Researcher: The target is bacterial phosphoheptose isomerase, with this sequence: MQIVIDLDGTICREMRQFSRPLAEPIPGAVETVNELYDRGDTIIIYSARTWAEYEVTVDWLRRHGVKYHQLMLGKPVGDLWIDDRSVNPRDMGWDGIRKQLIDTKQ

The starting minibinder is: HKSKKEIELEKAYIELSKIAKKFGVKFSFKDGILTIEIDKPKAPMEEYFKLILRAIKRFGDKNVKFFNNQ

A model of the two together, with the target as the first chain:
Amino acid sequence: MQIVIDLDGTICREMRQFSRPLAEPIPGAVETVNELYDRGDTIIIYSARTWAEYEVTVDWLRRHGVKYHQLMLGKPVGDLWIDDRSVNPRDMGWDGIRKQLIDTKQ
Amino acid sequence: HKSKKEIELEKAYIELSKIAKKFGVKFSFKDGILTIEIDKPKAPMEEYFKLILRAIKRFGDKNVKFFNNQ
């Protein structure tokens, strides 16, 4: 499956822009992303961070062992996303995402 | 007597503080923690993130923090 995943507020905690290189991972996020990667899913991280943050973002992903195929920056900042192919980690949590995508046998 | 690690970190602090001053950034180093203060950025954002990355690589991400001047 090709999975597009947000970064700030989704994989790591939301921070002020200059503090983003020091953001802590959200519990369960890195492990779940890496399990999706390891089962053969294509992982695209799509972030509203600016291209000025490219190197610190790659370093953050490396330091926390995140597996991904593509990093895309410059996602529009939006208050609301209306999309027929989405899950919200704030509502479901990473435990819920794991149950829906991994623990449900296909 | 200071350890070899403490001497290295103090040299890194002095070196990076000279660079930070050029961009209007203040570093302070106390109890093994590097604190970064960016009040009014005067350079392209990429330069600030390059400086922050150098600080993280030299001191470790758990030993770097930002000053919150509220």

Modeller: All structures and binding outcomes here are predictions that rest on scoring a modelled interface, not on measurement.

Researcher: The first step is N68D, in the binder's third strand. How does it fare?

Modeller: It is favored by the calculation and becomes the running best. Neither asparagine nor aspartate keeps up a contact with the target here, but binder Y48 gains a hydrogen bond to the backbone of target F18. The benefit may therefore be indirect.

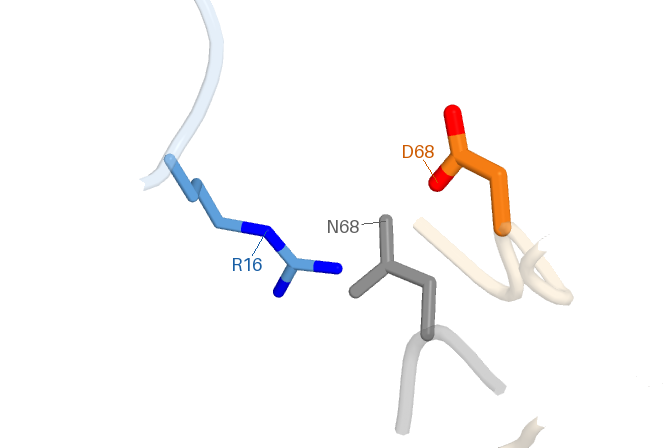
N68D near target R16, with the old side chain in gray, the new one in orange and the target in blue. In every panel, a dashed line is a polar contact in that particular model; the discussion ignores those that don't recur across predictions.

Researcher: What about I56W, in the second helix?

Modeller: That is predicted to be severely damaging. Binder I56 rests against target P21, L22 and R63, whereas tryptophan leaves the design without a reliable bound arrangement. Its double ring is probably too bulky for the space, so isoleucine stays.

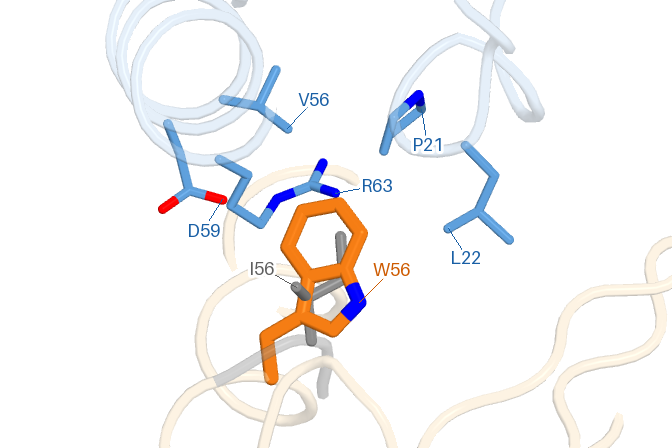
I56W with target P21, L22, V56, D59 and R63.

Researcher: And F49I, in the same helix?

Modeller: It is far inferior by the score. Binder F49 lies among target Q17, F18, P21, A52, E53 and V56, and with isoleucine the complex cannot be modelled with confidence. A shorter, branched side chain probably cannot span the surface that the flat ring covers.

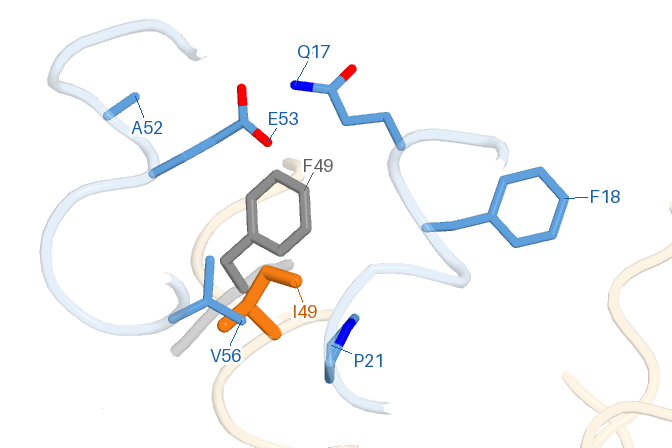
F49I with target Q17, F18, P21, A52, E53 and V56.

Researcher: How does I38W/I56L/K65F compare?

Modeller: The calculation disfavors it. In the binder's second strand, W38 adds target R16 and S19 to the original F18 contact. However, binder L56 keeps only target L22, losing P21 and R63, while F65, like the lysine before it, just grazes L22. Binder F49 also loses target A52, and binder F66 loses target F18. Those losses may outweigh the gains, but no single edit can be blamed.

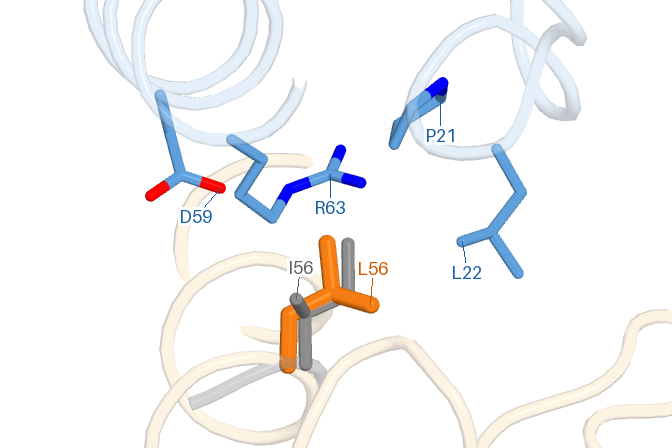
I56L with target P21, L22, D59 and R63.

Researcher: What does M45D do, early in the second helix?

Modeller: It is predicted to be advantageous and joins N68D in the running best. Methionine leans on target Q17, while aspartate only brushes target A52. Elsewhere, binder P44 meets target Q17 and F18, and binder D68 forms a salt bridge with target R16, although binder F49 loses target F18. The gain may come from the surrounding interface resettling.

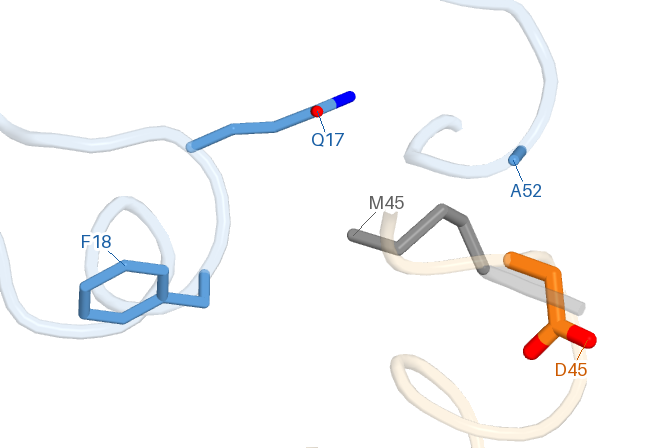
M45D with target Q17, F18 and A52.

Researcher: And K65H, in the third strand?

Modeller: The score is essentially unchanged, so lysine stays. Both side chains only skim target L22, which suggests that this position contributes little to the interface.

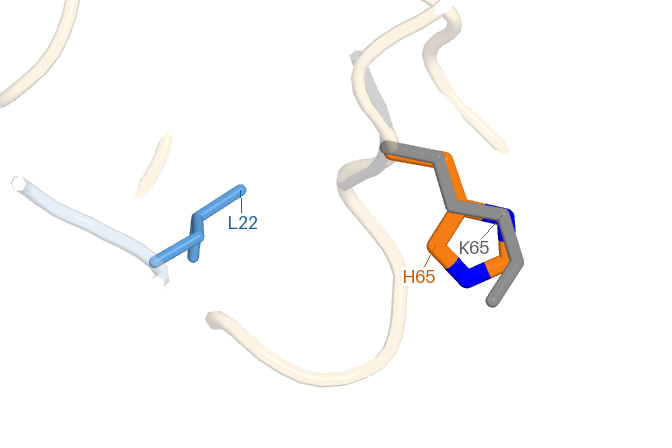
K65H with target L22.

Researcher: What happens with I38G/E46T/Y48V?

Modeller: It is inferior to the running best by the score. Glycine removes binder position 38's contact with target F18. Binder V48 still touches that residue but lacks tyrosine's hydroxyl for the backbone hydrogen bond, and T46 preserves the contact with target A52. Binder D45 takes over from P44 at target Q17 and F18, and binder F49 regains F18. Smaller side chains may cover that ring less well, though the edits are not separated.

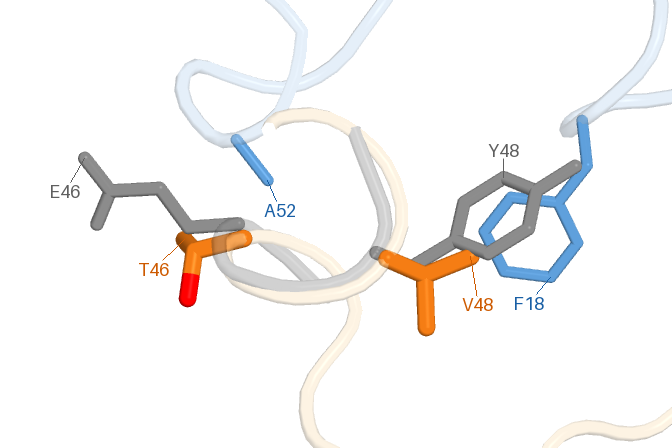
Y48V and E46T with target F18 and A52.

Researcher: How does L53R, in the second helix, come out?

Modeller: It is disfavored by the calculation. Leucine lies against target E55, V56 and D59; arginine loses D59 and forms no salt bridge. Despite the nearby acids, a compact nonpolar side chain seems to fit better.

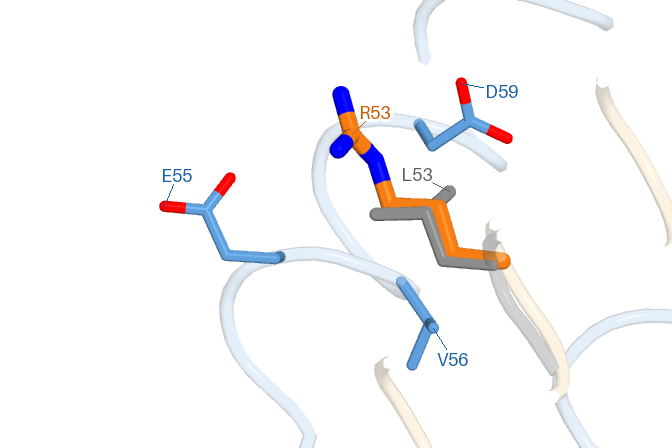
L53R with target E55, V56 and D59.

Researcher: What about Y48M, also in that helix?

Modeller: That edit is predicted to be damaging. Tyrosine both presses against target F18 and hydrogen-bonds to its backbone, while methionine hardly reaches it. Binder F49 regains contact with target F18, but apparently that does not compensate.

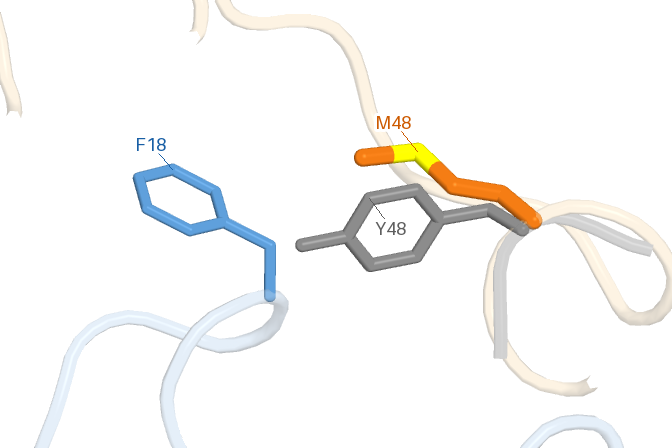
Y48M with target F18.

Researcher: And L53K?

Modeller: By the score it is inferior, and leucine stays. Lysine makes a salt bridge with target E55 but gives up leucine's close fit against E55, V56 and D59. As with arginine, positive charge appears to be a poor exchange for nonpolar contact.

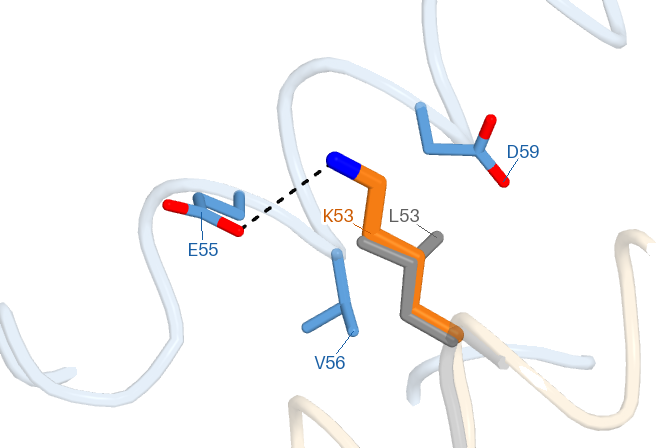
L53K with target E55, V56 and D59.

Researcher: Where does I38W/E46L/F49Q stand?

Modeller: The calculation strongly disfavors it. In the running best, binder I38 meets target F18, E46 meets target A52, and F49 spans target Q17, P21, A52, E53 and V56. The variant has no dependable placement on the target. Replacing the aromatic ring with a polar amide is a plausible cause, given F49I, but the other edits may contribute.

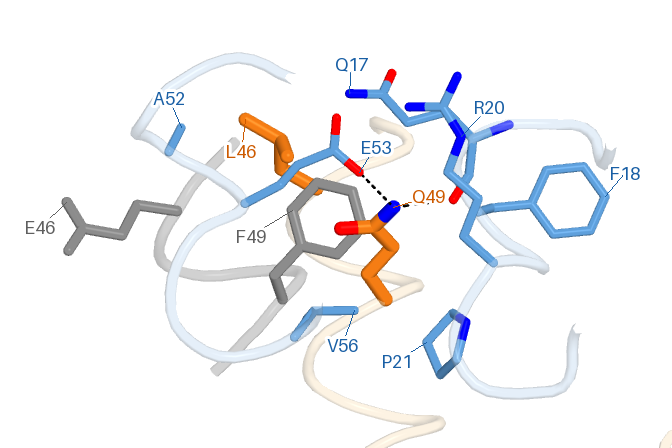
F49Q and E46L with target Q17, F18, R20, P21, A52, E53 and V56.

Researcher: What comes of V25I/Y48I/F66I?

Modeller: It is superior by the score and becomes the running best. Binder loop position 25 has no lasting target contact in either form. Binder I48 loses tyrosine's hydrogen bond but stays against target F18. In the third strand, I66 keeps the contacts with target F18, S19 and L22 and adds a backbone hydrogen bond to S19.

Binder P41 and P44 lose their contacts, while D45 hydrogen-bonds to target Q17, and both D45 and F49 reach target F18. Isoleucine suits strands and may help this one align with the target, but the gain belongs to the edits together.

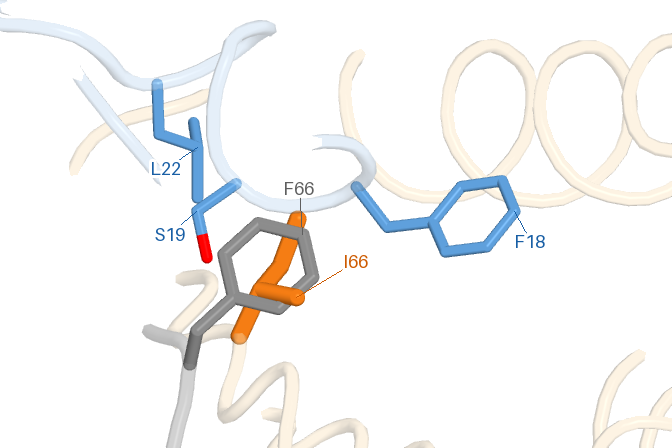
F66I with target F18, S19 and L22.

Researcher: And F49I/I52M/L53F, all in the second helix?

Modeller: The predicted damage is large. Binder I49 retains target F18, A52, E53 and V56 but loses Q17 and P21. Binder M52 only grazes target F18, where isoleucine contacts both F18 and P21, while F53 keeps leucine's partners. Binder I56, I66 and Q70 also lose contacts with target R63, F18 and Q17, respectively. This fits a need for the ring at position 49 without isolating it.

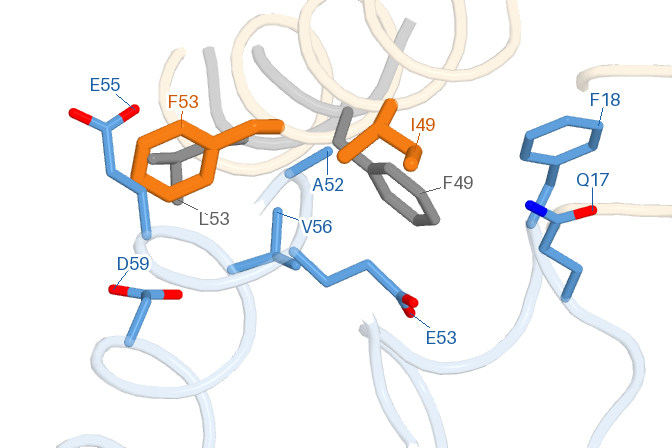
F49I and L53F with target Q17, F18, A52, E53, E55, V56 and D59.

Researcher: What does N69H do, in the binder's tail?

Modeller: It is predicted to be tolerated, with no clear gain, so asparagine stays. Either residue has only a glancing contact with target R16, which probably explains the indifference.

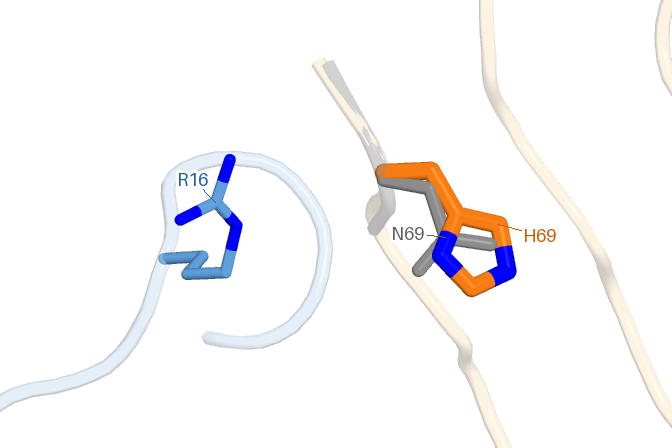
N69H with target R16.

Researcher: How about I25V/E37D/D45P?

Modeller: It scores about level with the running best and is not carried forward. Binder positions 25 and 37 have no persistent target contact before or after. Binder P45 keeps the contact with target F18 but loses aspartate's hydrogen bond to Q17, so that bond seems dispensable in this combination. Proline is often accommodated near the start of a helix.

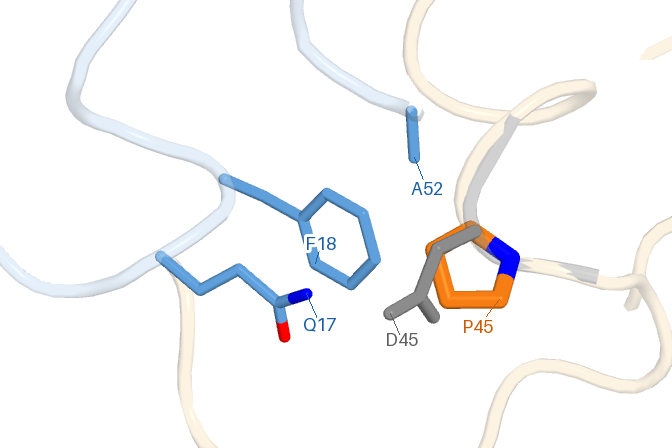
D45P with target Q17, F18 and A52.

Researcher: And D61Q, in the loop after the second helix?

Modeller: The calculation finds little difference, and aspartate stays. Its salt bridge with target R63 becomes a hydrogen bond from glutamine, which still lies against the arginine. A neutral polar partner appears sufficient here.

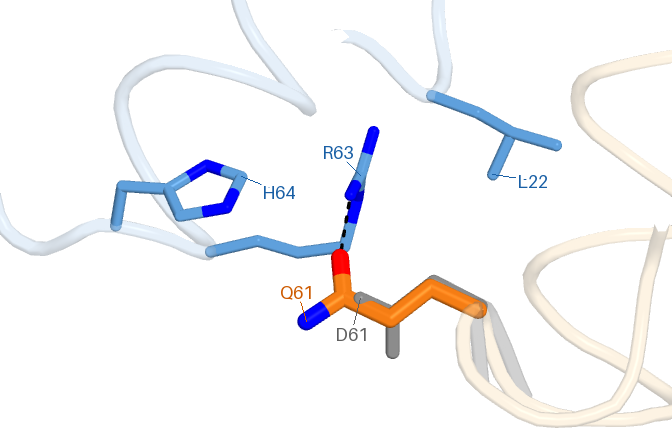
D61Q with target L22, R63 and H64.

Researcher: What happens with D68Q?

Modeller: It is disfavored by the calculation. In the running best, binder D68 contacts target R16 and F18, with a backbone hydrogen bond to R16 and hydrogen bonds to the backbone of Q17 and F18. Glutamine keeps all of these. However, binder I66 loses target S19, including the backbone hydrogen bond, and binder Q70 loses its backbone hydrogen bond to target R16. Aspartate outranks both asparagine and glutamine, so its charge may help seat the strand near that arginine.

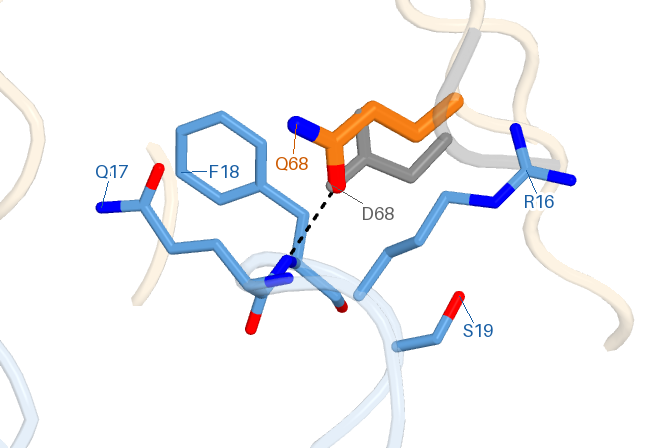
D68Q with target R16, Q17, F18 and S19.

Researcher: Which design ranks highest overall?

Modeller: The one carrying V25I/M45D/Y48I/F66I/N68D. It is far superior to the start by the score, and its interface is predicted with confidence. Its sequence is: HKSKKEIELEKAYIELSKIAKKFGIKFSFKDGILTIEIDKPKAPDEEIFKLILRAIKRFGDKNVKIFDNQ

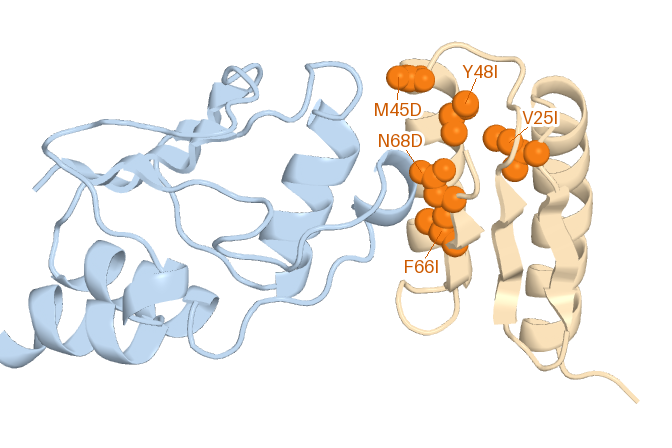
The whole final complex, with the target in pale blue, the binder in pale orange and the side chains that differ from the start as orange spheres.

Researcher: What does this target want from a binder?

Modeller: The predictions favor a nonpolar helix face built around phenylalanine at binder position 49, reaching from target Q17, F18 and P21 across to A52, E53 and V56. Isoleucines at binder positions 38, 48, 52 and 66 surround target F18. Binder L53 covers target E55, V56 and D59, while binder I56 and V64 meet target L22.

Beside that patch, they favor a strand and tail that hydrogen-bond to target R16 through S19 using binder positions 66, 68 and 70, with aspartate at 68. Binder position 61 accepts aspartate or glutamine opposite target R63, and positions 45, 65 and 69 allow some variation.

They argue against losing the ring at binder position 49, placing tryptophan at 56, putting a positive charge at 53 merely because acids lie nearby, or loosening the nonpolar cover around target F18.